# Design review: an antibody Fv against a regulatory protein

The starting design was a 234-residue antibody Fv that had no reliably predicted position on its target, a regulatory protein or possibly one domain of it.

Target sequence: MNTKKLKAAIIEQGYSIGQFAEIIDMDRSKFYRRLSRDGDTFTIAEVLSIKDKLNLTPKDVVDIFLP

Starting design: VH: EVQLVESGGGLVRPGRSLRLSCTVSGFGASLGNVSWVRQAPGKGLEWISFIRDKANGGTKEYAASVKGRFTISRDDSKNIAYLQMNSLKTEDTAVYYCTRARAIYDGSYFTGLSNVWGQGTTVTVSS VL: DIQMTQSPSSLSASVGDRVTITCRTSQDIYTELAWYQQKPGKAPKLLIFDASYLATGVPSRFSGSGSGTVFTLTISSLQPEDFAAYYCQQYDRYPWTFGQGTRLEIK

The two are predicted to dock like this:
């Protein structure tokens, strides 16, 4: 996964990384662990929540999660 | 290139009000997410307020030092963010900056972060 | 609130020197730390974000490192234009907070 692009998208929407974890109803430590594992442990439900909260297009999702 | 310009600073007496503006310009520019940061004479930087893009809920945040006295707002049709400063105190004397961050891409690849600041507007609160 | 403490508060150095500035945080902020440069009478300029990522247009002699509660900014070979104030900032949680600053002066 493109972790830096995801972090940049979160920051560009005006969230800190930790604040965004709360917005998608995820524990902060858990979210940071997913990011540190290059995102390969995100569930489909978590990816869909991220897509919804960041208003990502399907292309954005592919570019971030399926590079 | 995107540019930010602050305006509305001046000399006022304690207890009075001022309204600051932050204007965003540049081809295709939009207001985005805007922060206000101030710097008292000879002192460091202090973040004071933030407003998120309306597309992401338009939420507002304030530092404790200004909460209840300052109000941040936006007019996206004009690309202007405002800071309404009420009940001004001598401690509010500072240069006020607006700032925003933006990710930079080369196609799909993230290549960096650009952070733009205005040149600041001076607010002096003095009897 | 997360308190940010920079060290040293000021230092003098010569052109060509290697300089290191430290930022310590009162709580774990993971990597949500930025570094700024500010010259007298000018707005701050972003140097580093996410603890170690160089902002667009920043010279490669600037570098950042650290995570958790201890972070460093390093200038590998000081240039005349690098004499300025430097600030760390956390953006892990509101309120966002800055360090008190480090003044870098020419020797």
């Amino acid at each position: 996964m493109n972790t830096k692009k995801l972090k940049a998208a979160i920051i560009e929407q005006g969230y800190s990384i930790g604040q965004f974890a709360e917005i998608i109803d995820m524990d902060r430590s858990k979210f940071y662990r997913r990011l540190s594992r290059d995102g390969d442990t995100f569930t489909i439900a978590e990816v869909l929540s991220i897509k919804d909260k960041l208003n990502l297009t399907p292309k954005d999702v592919v570019d971030i999660f399926l590079p | 290139e995107v540019q930010l310009v602050e305006s509305g600073g001046g000399l006022v007496r304690p207890g009075r009000s001022l309204r600051l503006s932050c204007t965003v310009s540049g081809f295709g520019a939009s207001l985005g997410n805007v922060s206000w940061v101030r710097q008292a004479p000879g002192k460091g930087l202090e973040w004071i307020s933030f407003i998120r893009d309306k597309a992401n809920g338009g939420t507002k945040e304030y530092a404790a030092s200004v909460k209840g006295r300052f109000t941040i707002s936006r007019d996206d049709s004009k690309n202007i963010a405002y800071l309404q400063m009420n009940s001004l105190k001598t401690e509010d004397t500072a240069v006020y900056y607006c700032t925003r961050a933006r990710a930079i891409y080369d196609g799909s690849y993230f290549t960096g972060l650009s952070n733009v600041w205005g040149q600041g507007t001076t607010v002096t609160v003095s009897s | 609130d997360i308190q940010m403490t920079q060290s040293p508060s000021s230092l003098s150095a010569s052109v060509g020197d290697r300089v290191t500035i430290t930022c310590r945080t009162s709580q774990d902020i993971y990597t949500e730390l930025a570094w700024y440069q500010q010259k007298p009478g000018k707005a701050p300029k972003l140097l580093i974000f996410d603890a170690s990522y160089l902002a667009t247009g920043v010279p490669s002699r600037f570098s950042g490192s650290g995570s958790g509660t201890v972070f460093t900014l390093t200038i590998s070979s000081l240039q005349p234009e690098d004499f300025a104030a430097y600030y760390c900032q956390q953006y892990d949680r509101y309120p966002w907070t800055f360090g008190q600053g480090t003044r870098l002066e020419i020797k």

All structures and binding effects described here were computed, not measured. Binder residues are marked VH or VL and numbered sequentially along each chain, rather than by an antibody scheme.

## Step 1: VL Y30D

The VL Y30D variant was predicted to bind more strongly than the starting design. With tyrosine at this CDR-L1 position, the complex had been ill defined. With aspartate it settled, and the new side chain formed a salt bridge with target R28 and rested against target Y32. A negative charge probably suited the surroundings of that arginine. The substitution was carried forward.

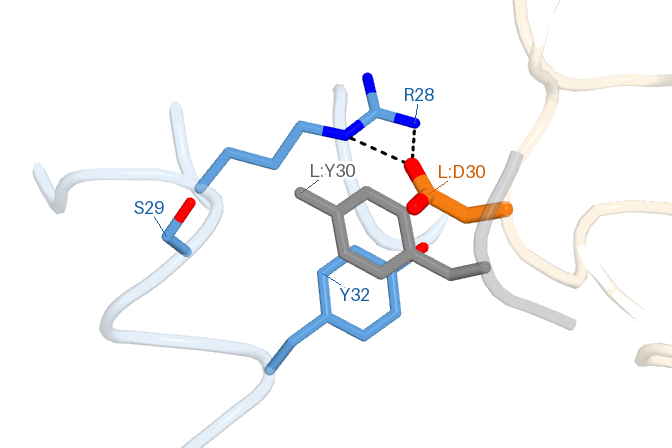
VL Y30D, with the old side chain in gray, the new one in orange, and target R28, S29 and Y32 in blue. The close-ups each come from a single predicted structure, whose polar contacts are dashed; some don't hold up in repeat predictions, and the text doesn't count them.

## Step 2: VH A103G

Given VH A103G, the binder was expected to bind far worse than the best design so far. The alanine, in CDR-H3, had hydrogen-bonded through its backbone to target E12, whereas the variant could not be placed reliably. Glycine has the same backbone groups, so the cause may have been a more flexible loop. Alanine stayed.

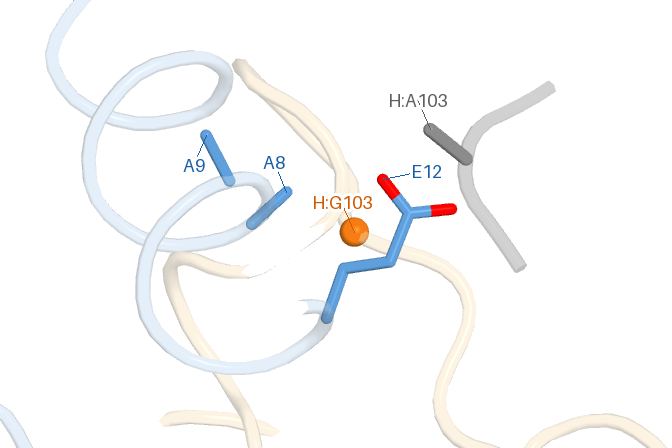
VH A103G laid onto the earlier design's pose, beside target A8, A9 and E12.

## Step 3: VH R52S and VL I29D

In predicted binding, VH R52S with VL I29D was far inferior to the best design so far. In CDR-H2, VH R52 had hydrogen-bonded to the backbone of target Q13 and G14 and lain against target Y15, a span serine is probably too short to cover. VL I29 had made no lasting target contact, but a charge there could have disturbed CDR-L1. Either might explain why the complex lost definition, and neither was kept.

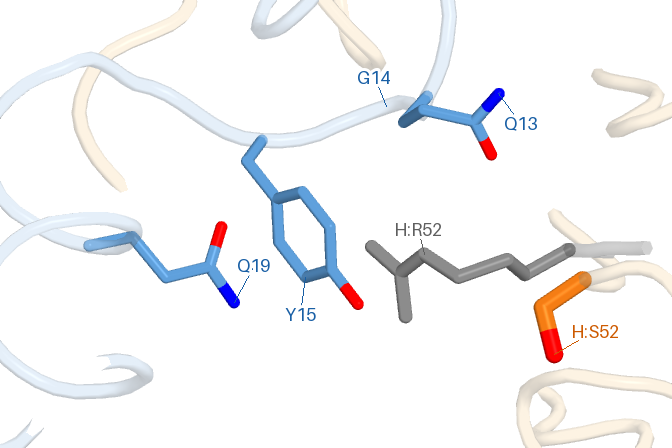
VH R52S superimposed on the earlier pose, with target Q13, G14 and Y15.

## Step 4: VH A101S

With VH A101S, the binder was expected to bind much less tightly. This CDR-H3 alanine had sat against target I11, and the serine variant found no settled position. A hydroxyl was presumably unwelcome beside the hydrophobic isoleucine, where it would lose water without gaining a partner. The substitution was dropped.

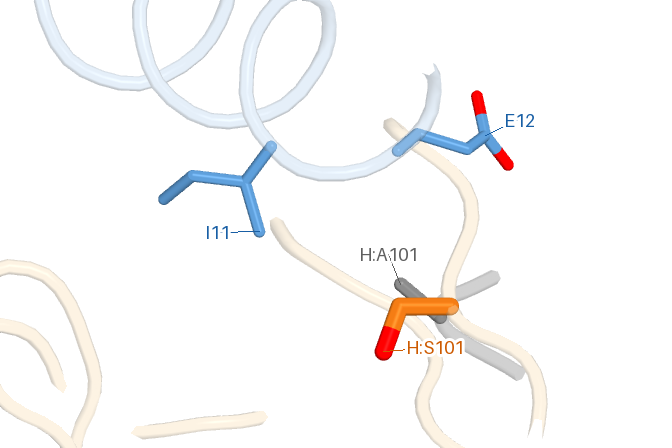
VH A101S laid onto the earlier pose, next to target I11 and E12.

## Step 5: VH Y109D and VH F110R

The computed effect of VH Y109D with VH F110R was a large reduction in target engagement. Of these CDR-H3 residues, VH Y109 had made no consistent contact, while VH F110 had covered target K4, K5 and A8. The variant had no dependable placement. Arginine beside two lysines plausibly brought repulsion, though its effect was not separated from the aspartate's. Both were discarded.

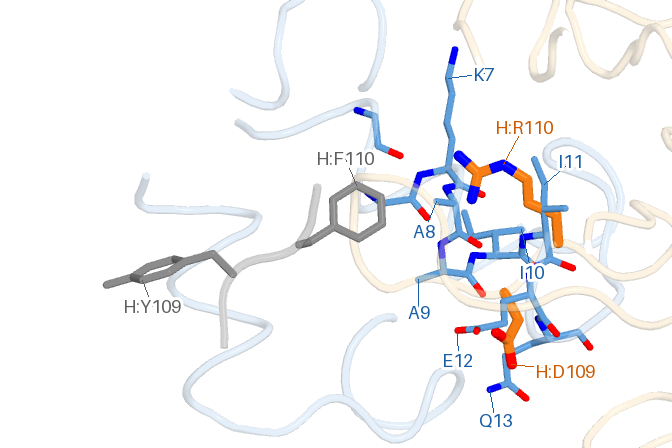
VH Y109D and VH F110R on the earlier pose, with target residues including K4, K7, A8 and I11.

## Step 6: VL E32K

The VL E32K variant was predicted to bind far less strongly than the best design so far. The CDR-L1 glutamate had nestled against target S16 and I17, hydrogen-bonding to the backbone of target I17 and G18 and to target Y32. Backbone amides at the start of a helix are good partners for a carboxylate. Lysine cannot accept their hydrogen bonds, which probably explains why the arrangement dissolved. Glutamate was retained.

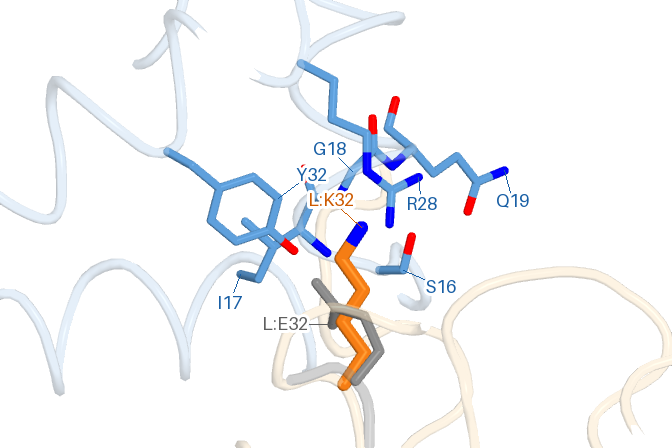
VL E32K overlaid on the earlier pose, near target S16, I17, G18 and Y32.

## Step 7: VL E32L and VL Y94A

Given VL E32L and VL Y94A, the binder was predicted to bind far worse. Leucine could not reproduce the glutamate's hydrogen bonds, and alanine removed a CDR-L3 side chain that had bonded to the backbone of target G14. No clear binding position remained. Either loss could have been responsible, and the pair was set aside.

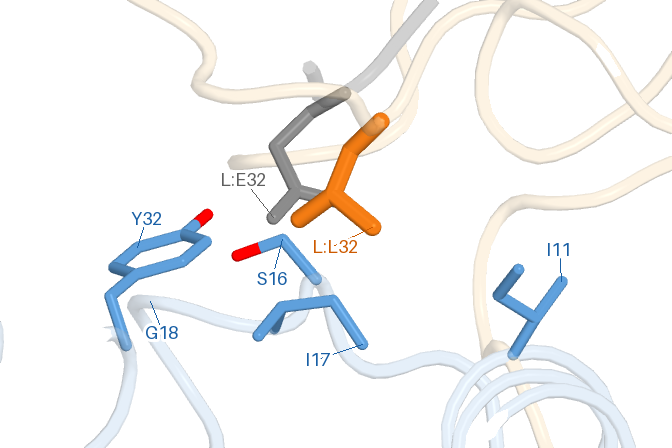
VL E32L laid onto the earlier pose, with target S16, I17, G18 and Y32.

## Step 8: VH Y105L and VL I29V

In modelled binding, VH Y105L with VL I29V made the binder far inferior to the best design so far. VH Y105, in CDR-H3, had only grazed target K5, and VL I29 had no persistent partner on the target, yet the variant's placement became uncertain. The contacts did not explain so large a loss. Neither substitution was kept.

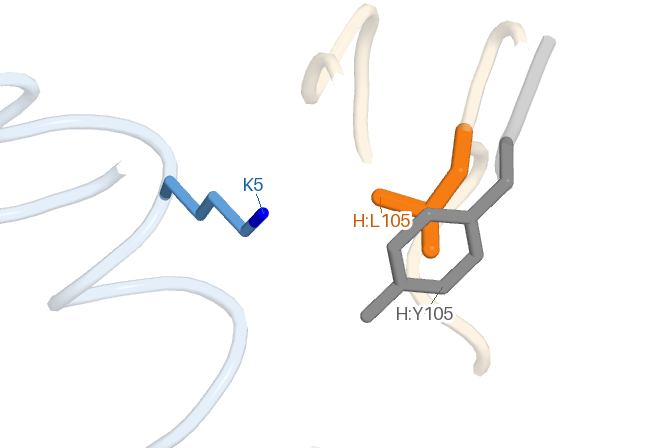
VH Y105L beside target K5.

## Step 9: VH S108T and VL L54Y

With VH S108T and VL L54Y, the binder was expected to bind less tightly. VH S108 in CDR-H3 had leaned on target K59, while VL L54 in CDR-L2 had just brushed target K4. Both replacements added bulk, and the variant lacked a convincing orientation. Crowding was possible, but the contacts pointed to no clear cause. Both were dropped.

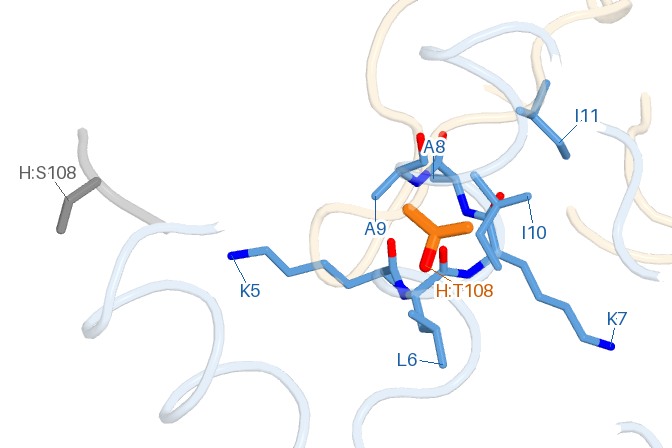
VH S108T superimposed on the earlier pose, with target K5 through I11.

## Step 10: VL Y91S

The predicted effect of VL Y91S was sharply reduced engagement relative to the best design so far. The CDR-L3 tyrosine had pressed against target I11 and S16. Serine probably left a gap over the hydrophobic isoleucine, and the complex was no longer well defined. Tyrosine stayed.

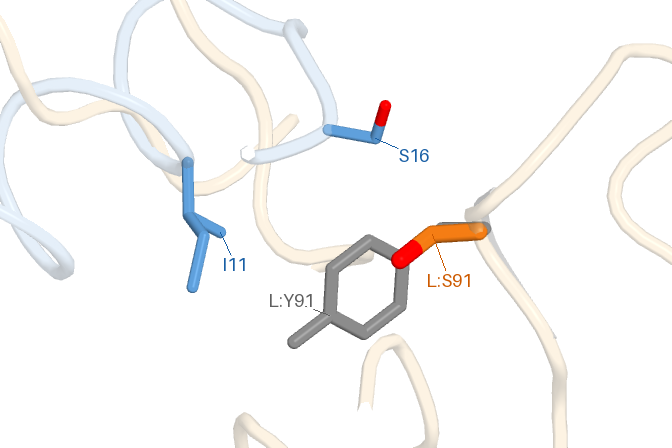
VL Y91S laid onto the earlier pose, beside target I11 and S16.

## Step 11: VH F110V

The VH F110V variant was computed to bind far less strongly than the best design so far. The phenylalanine's contacts with target K4, K5 and A8 gave way to an unresolved placement. Valine is also hydrophobic, so that property alone seemed insufficient. A broad ring was probably needed to span the alanine and the hydrocarbon stems of the lysines. Valine was not adopted.

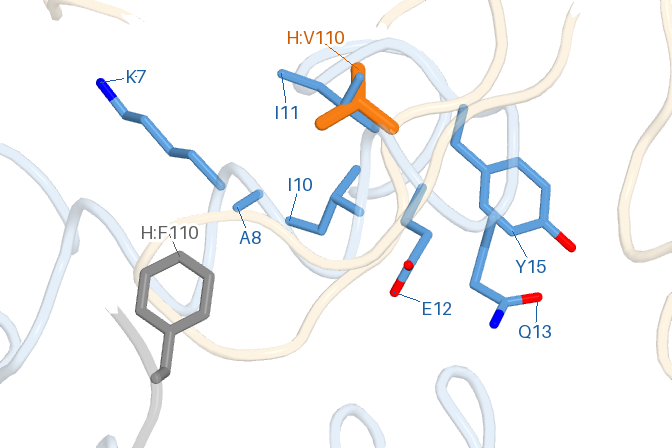
VH F110V on the earlier pose, with target residues including K7, A8 and I11.

## Step 12: VH N33S and VH F110W

Given VH N33S and VH F110W, the binder was expected to bind better, and both were carried forward. In CDR-H1, the asparagine had hydrogen-bonded to the backbone of target E12 and touched target Q13. Serine stayed against that glutamine and bonded to it instead. Tryptophan covered target K4, K5 and A8 as phenylalanine had, perhaps more fully.

Elsewhere, VH N56 came to rest on target Q13, while VH A103 lost its bond to target E12 and VH L113 left target I11. The gain could not be assigned to either substitution alone.

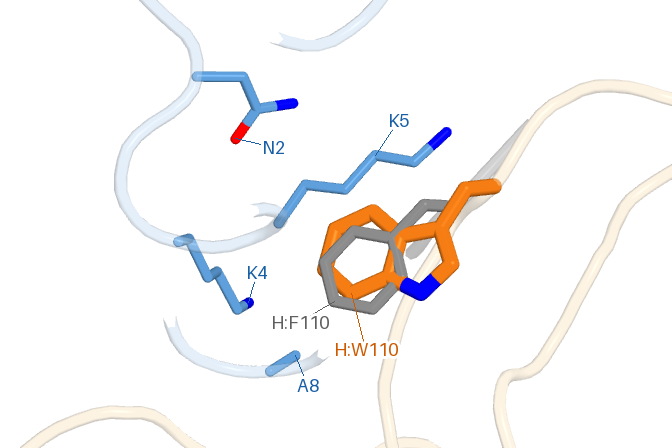
VH F110W with target N2, K4, K5 and A8.

## Step 13: VH D53S and VL E32M

For predicted binding, VH D53S with VL E32M was far inferior to the best design so far. VH D53, in CDR-H2, had made only glancing contact with target Q13. VL E32 had still lain against target S16 and I17 and bonded to the latter's backbone. The variant could not be positioned with confidence. Loss of the carboxylate was the likelier cause, in line with steps 6 and 7, though it was not isolated here. Neither was kept.

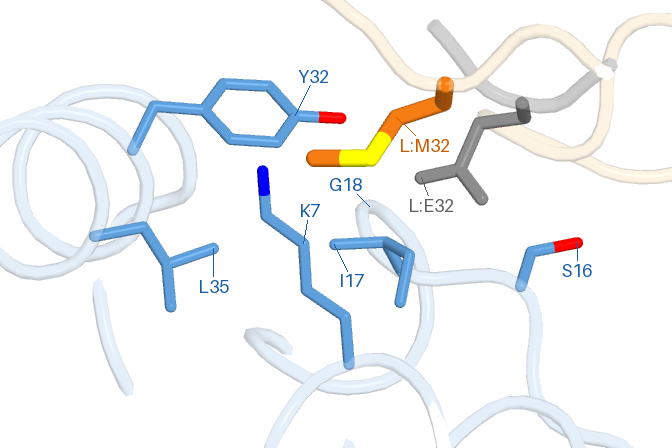
VL E32M among target residues including S16, I17, G18 and Y32.

## Step 14: VH R52N

With VH R52N, the binder was expected to bind much less tightly. The arginine had bonded to the backbone of target Q13 and G14 and contacted target Y15, and without it no settled complex emerged. Asparagine can donate hydrogen bonds but, like serine in step 3, presumably lacked the reach. Arginine was retained.

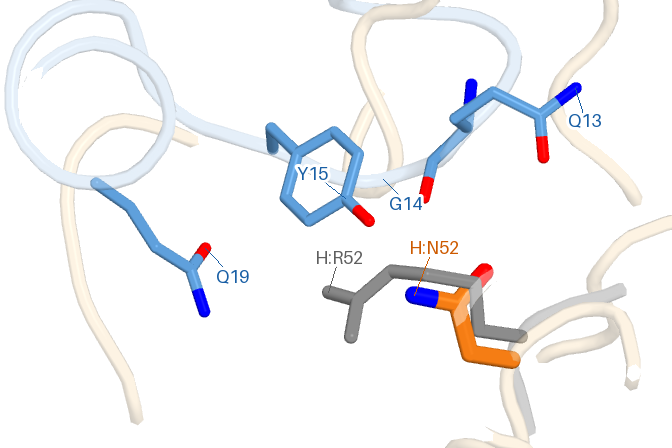
VH R52N overlaid on the earlier pose, near target Q13, G14 and Y15.

## Step 15: VH A55L and VL D30E

Computed engagement with VH A55L and VL D30E was comparable to that of the best design so far. In CDR-H2, the alanine's backbone hydrogen bond to target N55 gave way to a faint touch from leucine. VL E30 still met target Y32 but lacked the salt bridge to target R28. That bridge therefore seemed dispensable, unless the leucine offset its loss. The pair was not carried forward.

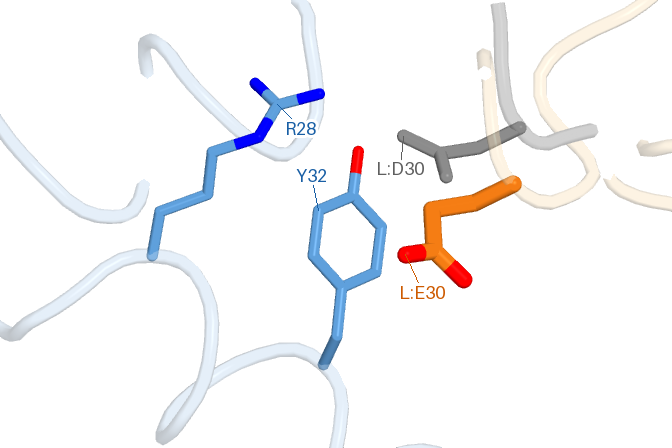
VL D30E with target R28 and Y32.

## Step 16: VH A101L and VH R102Q

The variant with VH A101L and VH R102Q was predicted to bind more strongly than the best design so far. By this stage the CDR-H3 alanine contacted only target E12, whereas leucine reached both target I11 and E12. Added hydrophobic contact would fit the poor showing of serine in step 4. Neither arginine nor glutamine at VH 102 held a target contact, but an effect through charge or loop shape remained possible. Both were kept.

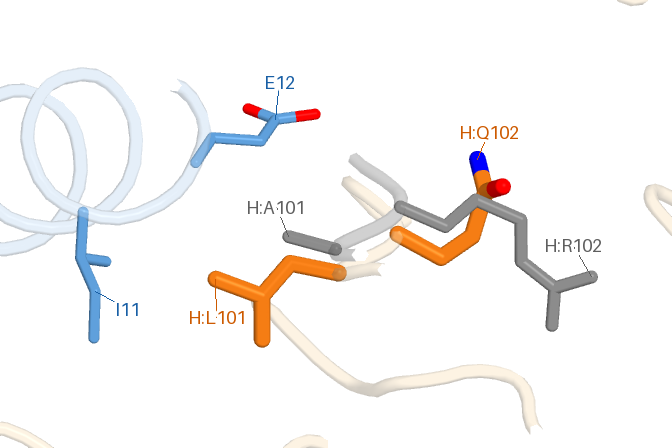
VH A101L and VH R102Q with target I11 and E12.

## Step 17: VL D92Y

Given VL D92Y, the binder was expected to bind better. This CDR-L3 position kept its backbone hydrogen bond to target S16, and tyrosine also lay against target R28 and hydrogen-bonded to it. Aspartate, despite its complementary charge, had not engaged that arginine, so the ring's length and flat surface probably mattered more. The substitution was kept.

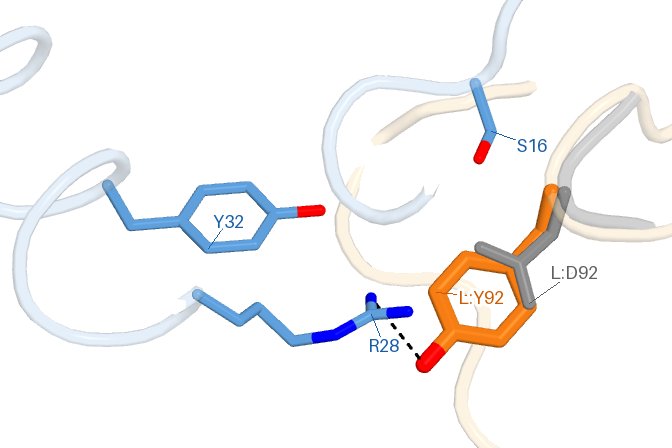
VL D92Y with target S16, R28 and Y32.

## The final design

The best design overall combined VH N33S, A101L, R102Q and F110W with VL Y30D and D92Y. It was predicted to bind far better than the start, with a confidently modelled interface.

Final design: VH: EVQLVESGGGLVRPGRSLRLSCTVSGFGASLGSVSWVRQAPGKGLEWISFIRDKANGGTKEYAASVKGRFTISRDDSKNIAYLQMNSLKTEDTAVYYCTRLQAIYDGSYWTGLSNVWGQGTTVTVSS VL: DIQMTQSPSSLSASVGDRVTITCRTSQDIDTELAWYQQKPGKAPKLLIFDASYLATGVPSRFSGSGSGTVFTLTISSLQPEDFAAYYCQQYYRYPWTFGQGTRLEIK

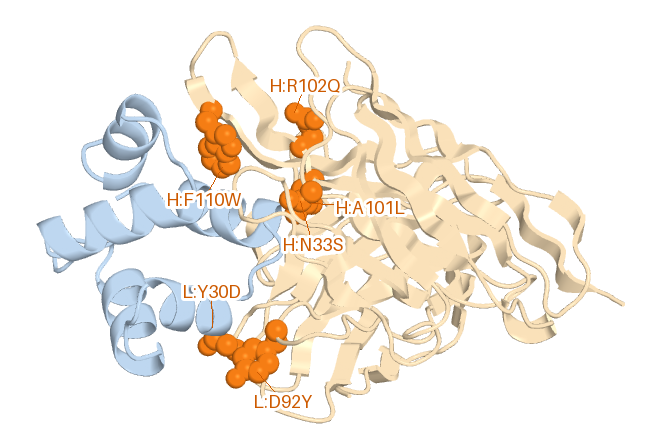
The whole final complex, with the target in pale blue, the binder in pale orange and the side chains that differ from the start as orange spheres.

## What this target wants from a binder

Along the target helix from K4 to E12, the predictions favored aromatic and hydrophobic cover: a large ring at VH 110, a nonpolar side chain at VH 101 and tyrosine at VL 91. VH L113, VL F49 and VL Y53 extended that surface, and VL D50 formed a salt bridge with target K7, although these four were never varied.

Around target Q13 to G18, they favored hydrogen bonds to the backbone, above all from a long arginine at VH 52 and a glutamate at VL 32. VH S33 bonded to target Q13, and VL Y94 to the backbone of target G14. Near target R28 and Y32, the preference was for an acidic residue at VL 30 and tyrosine at VL 92. In the final model that tyrosine engaged target R28, while VL D30 contacted only target Y32.

The predictions argued against shortening VH R52, removing the carboxylate of VL E32, shrinking the rings at VH 110 or VL 91, and placing serine at VH 101 or glycine at VH 103. They also suggested caution with loop residues that had little target contact, since changing those could still cost much of the predicted binding.